Mutating an antibody Fv against a cold-shock domain protein

The target is a cold-shock domain (CSD) protein from Lactobacillaceae, and the sequence used may be just one domain of it.

Target sequence: MIKGIVQEFDLKKGFGFIYDEFMDTDYFVHYTAITTDGFKTLKPEQNVEFQLAKGPKGYQAINVTVLD

Starting Fv: VH: DVHLQESGPGLVKPSQSLSLTCYVTGYSITSFTTKTWIRQFPGNKLEWMGYIAFSGNTYYNPSLKNRISITRDTSKNQFFLKLNSVTAEDTASYYCAAVLRINFEEKDYWGQGTTLTVSS VL: QIVLTQSPAIMSASPGEKVTLTCSASSTVEQGVYYWYQQKPGSSPKLWIYSTSNLASGVPARFSGSGSGTSYSLTISSLEAEDGASYFCHQVYEGLQTFGGGTKLEIK

In silico complex, binder last:
């Protein structure tokens, strides 16, 4: 599991970006990849754990769990 | 508007330390994901030197790791490069750069660069 | 440490031509992320392509990126005079970053 920081998340469109400082890269996250119970959303500055999956435009975040 | 500007001594003698400041206006550096130093040698080759993440963690090019220090001062909205034990091979243009994600766009900001010459 | 090789160092082409710039990595790095930067004389580099194939904001649609393993490329489908610049590939993996030596694209 990779650690990251949520940068932005669009509640209406259901996607956002998670920054991995070790890779110096933002990864796309779709709300369906969020494993949090209840309403699947993220907020800026949340700490998350995630995995990478190869998507059509490169790697994206999957199995995203909010740590705090 | 976000603006970055490098400032430094222009000339440094061999074996001394190089110190550069990146002055940032138009946005708080605590909002950037990274704060990065890159240099460009005569002949246009680019070298990534290192970065300081928004967490404060630093990551350095292994070729420089025993000579380099990148720090920040959030109260002055500045970040810094220190390179010890310089030689003529450190003569280059030095750039500071920063990354900001806003409105679902990642924006990459670079200073104009400042030339540093290492000469006796 | 990964070495990125860009060949040729200088390339010339005429407006309307298809141009492909290449970047070769010294070894395969799984989950390594590749970028391209454009730099015009007197200016700092600009992010042009990220994650191999995604155009940065404001980059014309005539540009595309592709690649896998150790072989990556930037393609201009129909060259325009404003595309004359140096292009650098860049690779990021686990706290390490490397630039290629660059290819200077000159317009005939």
């Amino acid at each position: 599991m990779i650690k990251g920081i949520v940068q932005e998340f669009d509640l209406k469109k259901g996607f956002g970006f998670i920054y991995d400082e070790f890779m110096d890269t933002d990864y796309f996250v779709h709300y369906t990849a969020i494993t949090t119970d209840g309403f699947k959303t993220l907020k800026p500055e949340q700490n998350v754990e995630f995995q990478l999956a190869k998507g059509p435009k490169g790697y994206q975040a999957i199995n995203v769990t909010v740590l705090d | 508007d976000v603006h970055l500007q490098e400032s430094g001594p222009g000339l440094v003698k061999p074996s001394q330390s190089l110190s550069l400041t990146c002055y940032v206006t138009g946005y708080s550096i605590t909002s950037f994901t990274t704060k990065t130093w890159i240099r460009q040698f005569p002949g246009n080759k680019l070298e990534w030197m290192g970065y300081i993440a928004f967490s404060g963690n630093t990551y350095y090019n292994p070729s420089l790791k025993n000579r380099i220090s990148i720090t920040r001062d959030t109260s002055k909205n500045q970040f810094f490069l220190k390179l010890n034990s310089v030689t003529a091979e450190d003569t280059a243009s030095y750039y500071c750069a920063a990354v900001l994600r806003i409105n679902f766009e990642e924006k990459d900001y670079w200073g104009q660069g400042t030339t540093l010459t290492v000469s006796s | 440490q990964i070495v990125l090789t860009q060949s040729p160092a200088i390339m010339s082409a005429s407006p309307g031509e298809k141009v492909t710039l290449t970047c070769s990595a010294s070894s395969t790095v799984e989950q390594g992320v590749y970028y391209w930067y454009q730099q015009k004389p007197g200016s700092s580099p600009k992010l042009w392509i990220y994650s191999t194939s995604n155009l940065a904001s404001g980059v014309p649609a005539r540009f595309s990126g592709s690649g896998s393993g150790t072989s990556y490329s930037l393609t201009i489908s129909s060259l325009e005079a404003e595309d004359g610049a140096s292009y650098f590939c860049h690779q990021v993996y686990e706290g390490l970053q490397t630039f290629g030596g660059g290819t200077k694209l000159e317009i005939k």

The site spans strand residues I5 to D10, F15, F17, Y19, D24 to D26, E45, L52 and Y59, along with loop residues E21 to M23 and K57. It mixes acidic side chains with aromatic and other nonpolar ones.

Binder residues carry HC for the heavy chain or LC for the light chain, numbered sequentially along each, and unprefixed residues belong to the target. Each step mutates the parent, meaning the best design so far. All structures and outcomes are computed, with each effect inferred by comparing modelled interfaces, and nothing is measured.

How does the LC V33T variant compare with the parent in predicted affinity? It is predicted to fall short. LC V33, in CDR-L1, rests against M23. Threonine is similar in shape but swaps a methyl for a hydroxyl, which may suit a methionine neighbour less well. The variant yields no reliable model of the complex, so this explanation is tentative.

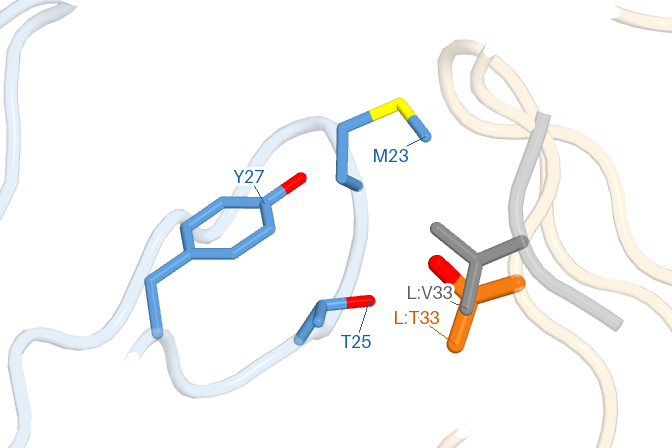
LC V33T near M23, T25 and Y27, with the old side chain in gray, the new one in orange and target residues in blue. Dashes in these pictures mark polar contacts in a single prediction; some don't hold up in repeat predictions, and the text doesn't count them.

Would LC Q97N be expected to bind less well than the parent? Yes, weaker binding is predicted. LC Q97, in CDR-L3, hydrogen bonds to D24. Asparagine offers the same amide on a shorter side chain and may not reach, although the variant's placement is too uncertain to check.

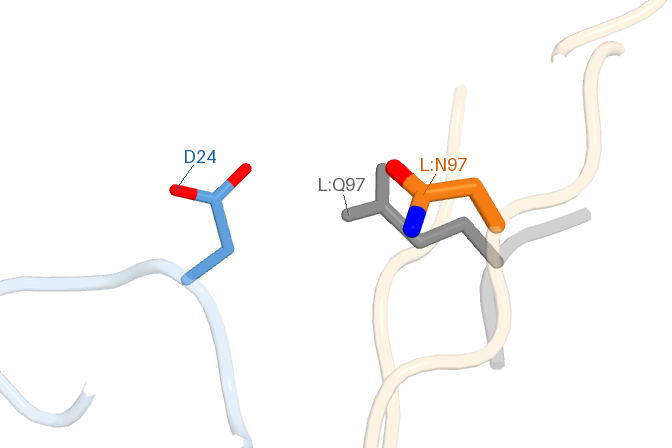
LC Q97N beside D24.

What does LC V92H do to binding? It is predicted to enhance it. Valine at this CDR-L3 position only leans on M23, whereas histidine hydrogen bonds to the backbone of M23 and D24 and packs against D24. A polar ring probably suits these exposed backbone groups better. Elsewhere, HC F32 gains a backbone hydrogen bond to Q7, and LC N54 stops packing on K57. The mutation is carried forward.

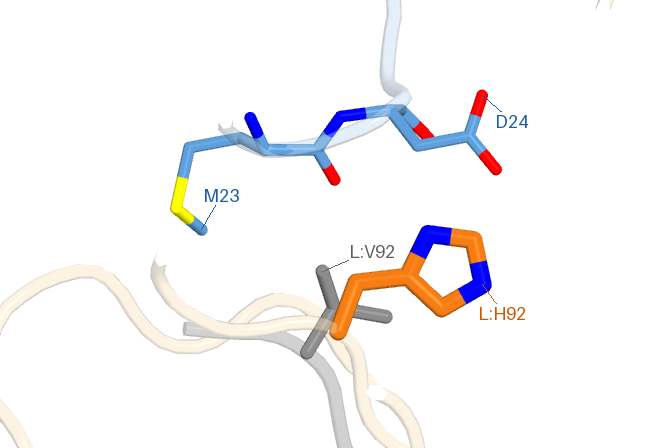
LC V92H with M23 and D24.

Following LC V33T+H92T, how does the binder compare with the parent? It is predicted to bind worse. LC V33 now only grazes M23, T25 and Y27, and its replacement grazes D24 and T25. LC T92 keeps the bond to the M23 backbone and the packing on D24, but trades the D24 backbone bond for one to T25. HC F32 loses I5 and Q7, while HC T33 picks up Y19. This step cannot divide the loss between the mutations, and the parent stays.

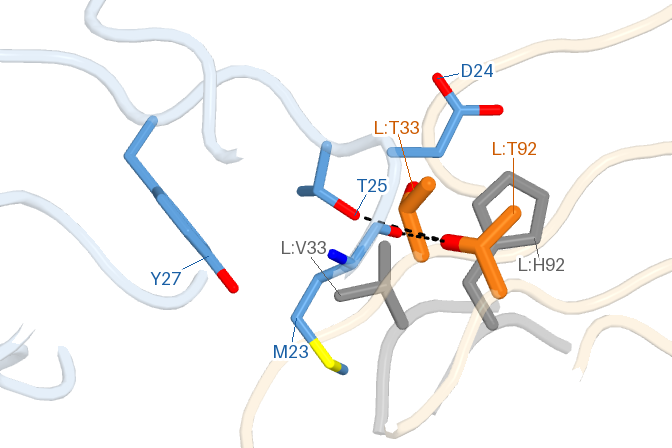
LC V33T+H92T with M23, D24, T25 and Y27.

Is LC G95A expected to bring about stronger binding? No, predicted binding weakens. LC G95, in CDR-L3, makes a backbone-to-backbone hydrogen bond with F22, and alanine replaces it with simple packing. Glycine's flexibility and lack of a side chain probably allow the close approach this bond needs. HC F32 again loses I5 and Q7, while HC T33 gains contact with Q7 and Y19.

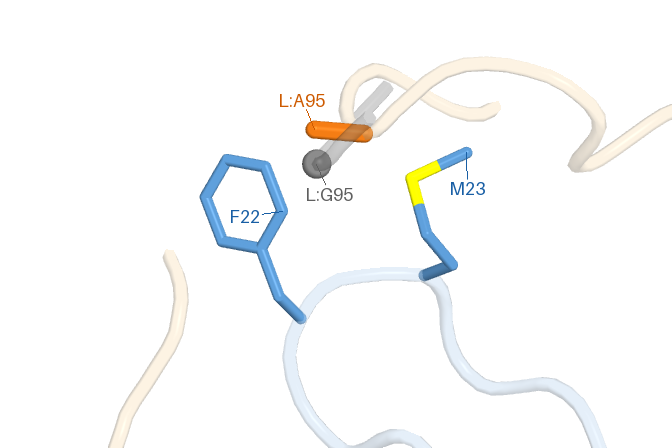
LC G95A next to F22 and M23.

How does HC F54Y + LC Q31Y measure up to the parent? It is predicted to outperform it. HC F54, in CDR-H2, packs on I5, and tyrosine extends that contact to Y19 and E21, perhaps because a hydroxyl-tipped ring suits this partly polar patch. In CDR-L1, LC Y31 lies against L52 and Y59, just as the glutamine does. Both mutations are kept, though this step alone cannot credit either.

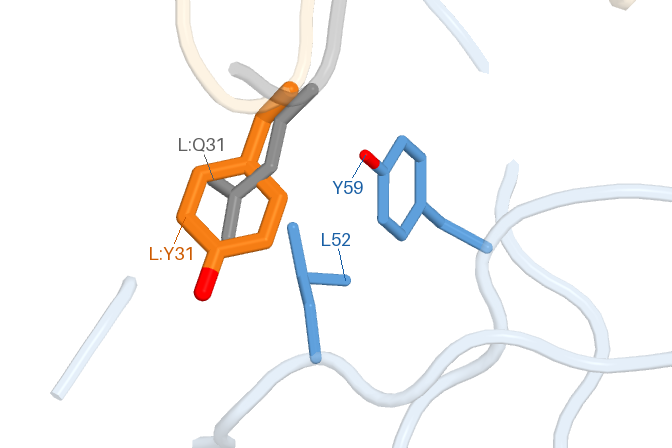
LC Q31Y with L52 and Y59.

Is LC H92T on its own expected to bind less well than the parent? Yes, its computed binding is weaker. Threonine still bonds to the M23 backbone but gives up histidine's hydrogen bond and packing with D24, and HC T34 also loses a hydrogen bond to D24. The shorter side chain seems unable to hold both backbone positions as histidine does.

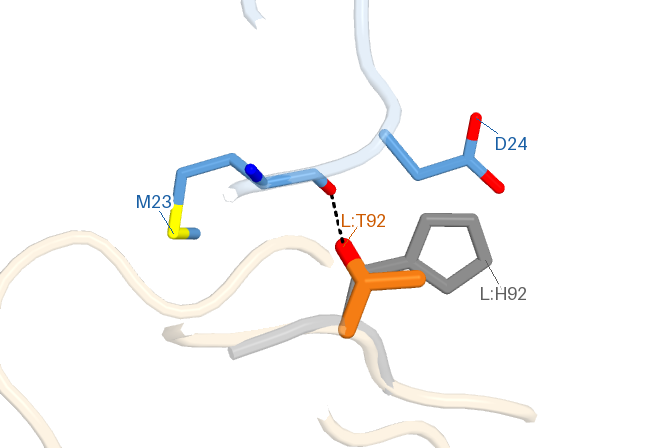
LC H92T beside M23 and D24.

What is the effect of HC T34S? It improves computed binding. Threonine here in CDR-H1 both hydrogen bonds to D24 and packs against it, while serine keeps only the bond. Dropping a methyl may ease crowding beside the carboxylate, but the contacts do not explain the gain. This variant becomes the parent.

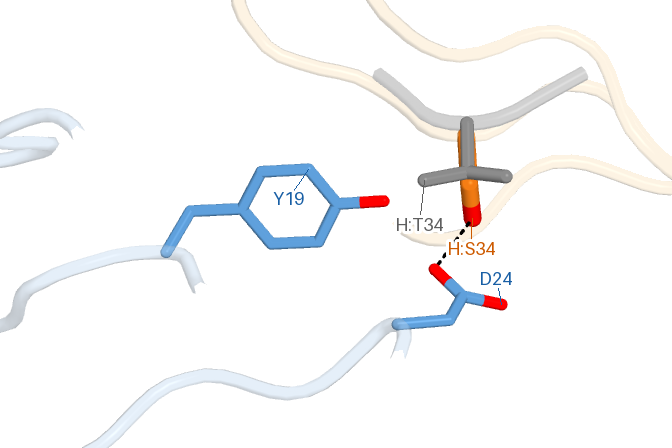
HC T34S with Y19 and D24.

After LC G32A, how does the binder fare? It is expected to bind comparably. Glycine and alanine at this CDR-L1 position both merely brush M23 and Y59, so the added methyl appears to have little to offer or disturb. The parent is retained.

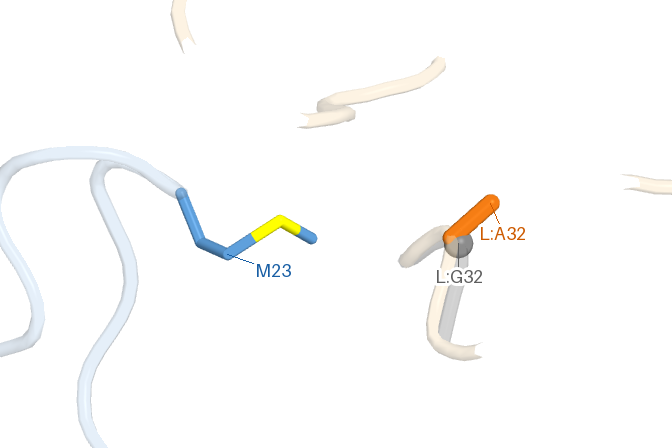
LC G32A near M23.

Does HC K35W+E106L strengthen modelled binding? Yes, stronger binding is predicted. HC E106, in CDR-H3, holds a negative charge close to D26, and leucine removes that charge while scarcely touching the aspartate. Neither lysine nor tryptophan at HC 35, in CDR-H1, makes lasting target contact. HC S34 exchanges its bond to D24 for a backbone bond to Y19, HC F32 picks up I5 and Q7, and HC R101 loses packing on D26 but keeps their salt bridge. Relief of repulsion is a plausible cause, though an indirect effect of the tryptophan cannot be excluded. Both mutations go forward.

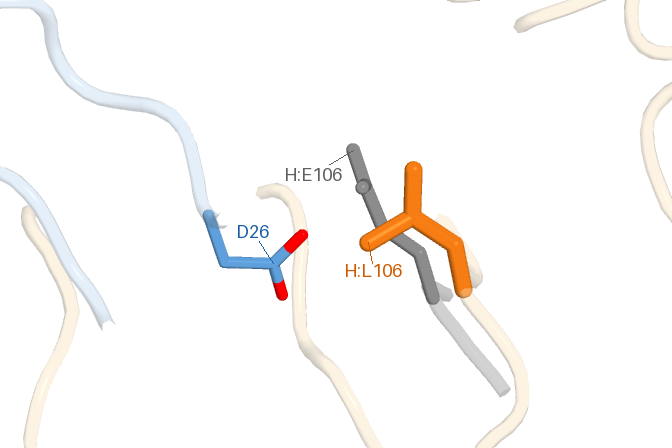
HC E106L beside D26.

How does HC T36L+N103R compare with the parent in computed affinity? The prediction is a close match. HC 36 only skims D24 as either threonine or leucine. HC 103, in CDR-H3, bonds to E8 through its backbone, which arginine does as well as asparagine, and the new positive charge forms no salt bridge. Added packing by HC F32 on Q7 and LC N54 on K57 brings no clear benefit, so neither mutation is kept.

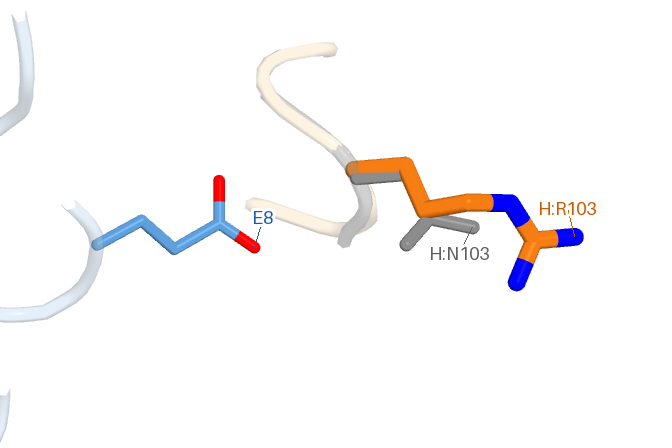
HC N103R with E8.

Is HC Y51R predicted to bind less well than the parent? No, comparable binding is expected. In CDR-H2, HC Y51 hydrogen bonds to the backbone of E21 and F22 and packs on D24. Arginine, also long and able to donate hydrogen bonds, reproduces these contacts without forming a salt bridge to the nearby acids. The tyrosine stays.

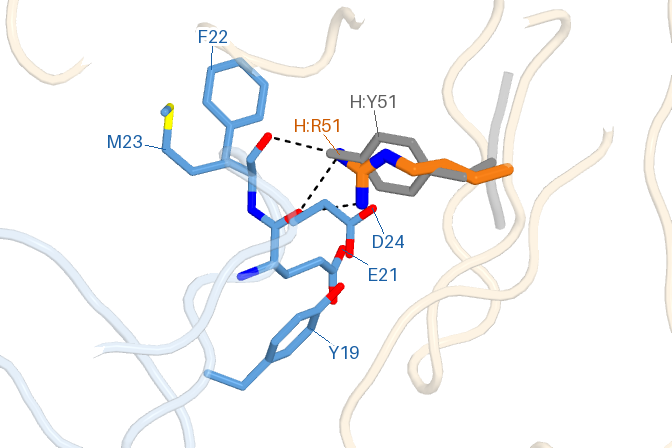
HC Y51R with Y19 and E21 to D24.

What does HC S34Y+R101L do to binding? It is predicted to impair it severely. In the parent, HC S34 hydrogen bonds to Y19, while HC R101, in CDR-H3, packs on F17 and forms a salt bridge with D26. Leucine cannot pair with that charge, and tyrosine may be too bulky for the serine's place. No trustworthy pose emerges, and either mutation or both could be responsible.

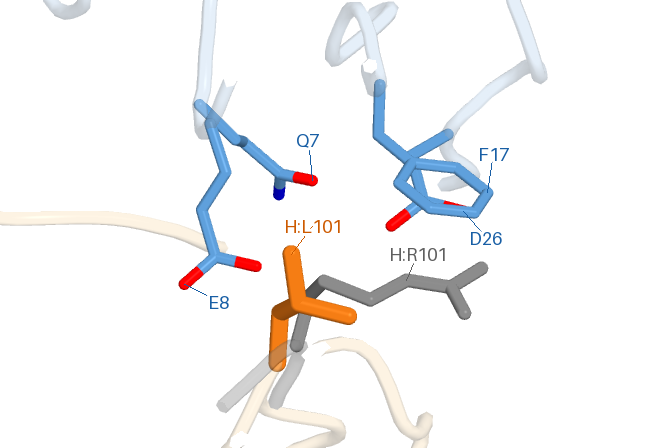
HC R101L, with the variant laid onto the parent's pose, near Q7, E8, F17 and D26.

Following HC Y51G, how does the binder compare? Its modelled binding is about the same. Glycine gives up the tyrosine's contacts with E21, F22 and D24, and HC F32 adds packing on Q7. With tyrosine, arginine and glycine faring alike, this side chain appears dispensable despite its contacts, perhaps because HC S55, HC N57 and HC Y59 also hold E21. The parent is unchanged.

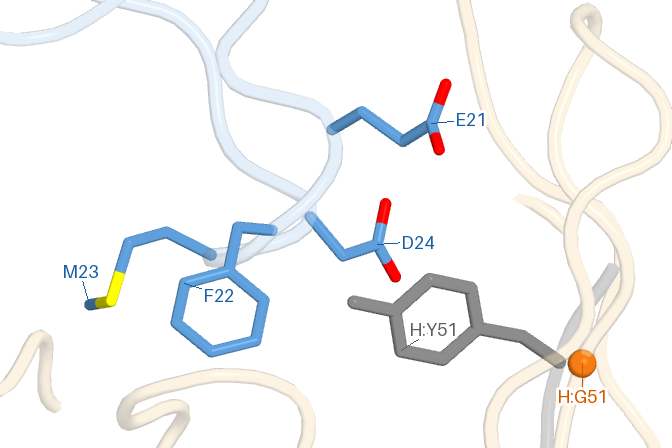
HC Y51G beside E21 to D24.

Is HC N103Y expected to lead to stronger binding? No, predicted binding matches the parent's. Tyrosine loses the backbone bond to E8 and only grazes that residue. HC S34 swaps its backbone bond to Y19 for a bond to D24, and HC F32 and LC N54 add packing on Q7 and K57. These shifts may offset the loss, or the lost bond may matter little. The mutation is not kept.

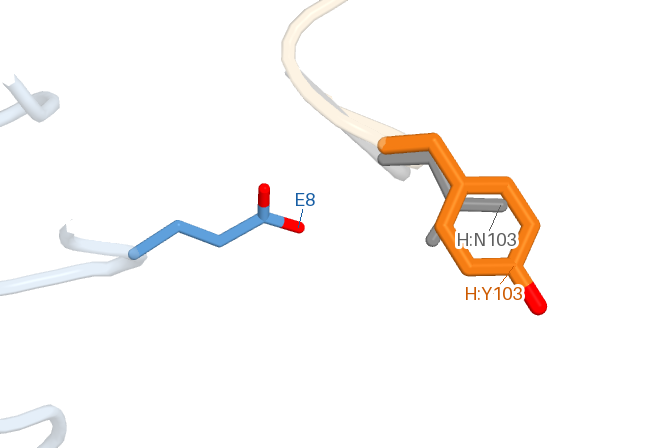
HC N103Y near E8.

Where does HC F32Q stand against the parent? The two are predicted to be level. HC F32, in CDR-H1, packs on I5 and E45 and bonds to Q7 through its backbone. Glutamine preserves all this and also packs on Q7, while HC S34 loses its backbone bond to Y19. The position seems not to need an aromatic ring, but nothing is gained, and the parent stays.

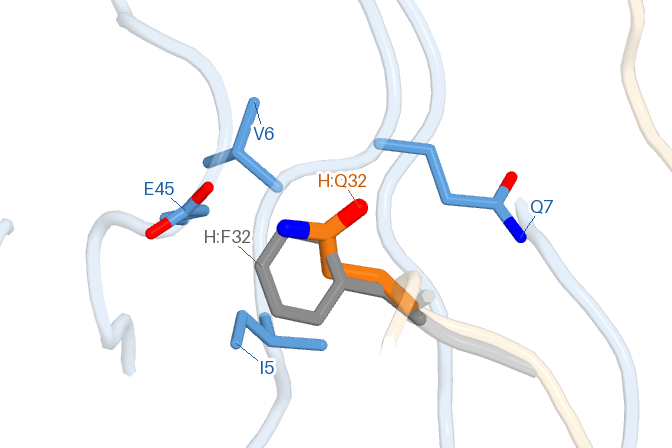
HC F32Q with I5, V6, Q7 and E45.

Would the reversion LC Y31Q be expected to bind less well? No, similar binding is expected. Glutamine covers L52 and Y59 as tyrosine does. LC Y93 gains packing on M23, and HC S34 trades its backbone bond to Y19 for a bond to D24. This suggests that HC F54Y supplies the gain of the earlier pair, although the parent has changed in between. LC Y31 remains.

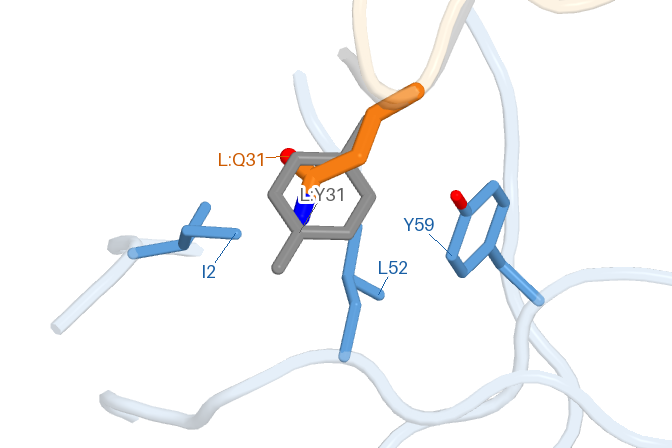
LC Y31Q with I2, L52 and Y59.

The best design overall carries HC T34S+K35W+F54Y+E106L and LC Q31Y+V92H. It is predicted to bind far better than the starting Fv, and its interface is modelled with confidence.

Final Fv: VH: DVHLQESGPGLVKPSQSLSLTCYVTGYSITSFTSWTWIRQFPGNKLEWMGYIAYSGNTYYNPSLKNRISITRDTSKNQFFLKLNSVTAEDTASYYCAAVLRINFELKDYWGQGTTLTVSS VL: QIVLTQSPAIMSASPGEKVTLTCSASSTVEYGVYYWYQQKPGSSPKLWIYSTSNLASGVPARFSGSGSGTSYSLTISSLEAEDGASYFCHQHYEGLQTFGGGTKLEIK

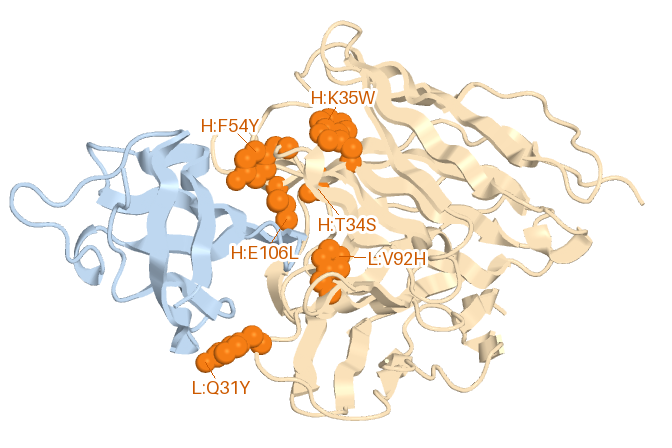
The whole final complex, with the target in pale blue, the binder in pale orange and side chains that differ from the start as orange spheres.

What, then, does this target want from a binder? Along F22 to D24, the predictions favor hydrogen bonds made at the right distance: histidine at LC 92, glycine at LC 95 and glutamine at LC 97. They prefer valine to threonine at LC 33 near M23, a small serine at HC 34 near Y19, and probably tyrosine at HC 54 against I5 and Y19.

Near D26, the favored arrangement keeps arginine at HC 101 and has an uncharged residue at HC 106, though each is tested only alongside another mutation, and the latter arrives with tryptophan at HC 35. HC F104 lies across E8 to D10, F15 and F17, while HC S55, HC N57 and HC Y59 hydrogen bond to E21. These look central in the model but are never varied.

HC 32, HC 36, HC 51, HC 103, LC 31 and LC 32 tolerate the replacements tried, and extra arginines near the acidic residues bring no predicted gain. The predictions argue against shortening LC H92 or LC Q97, adding a side chain at LC 95, combining bulk at HC 34 with loss of the D26 salt bridge, and probably placing a negative charge beside D26.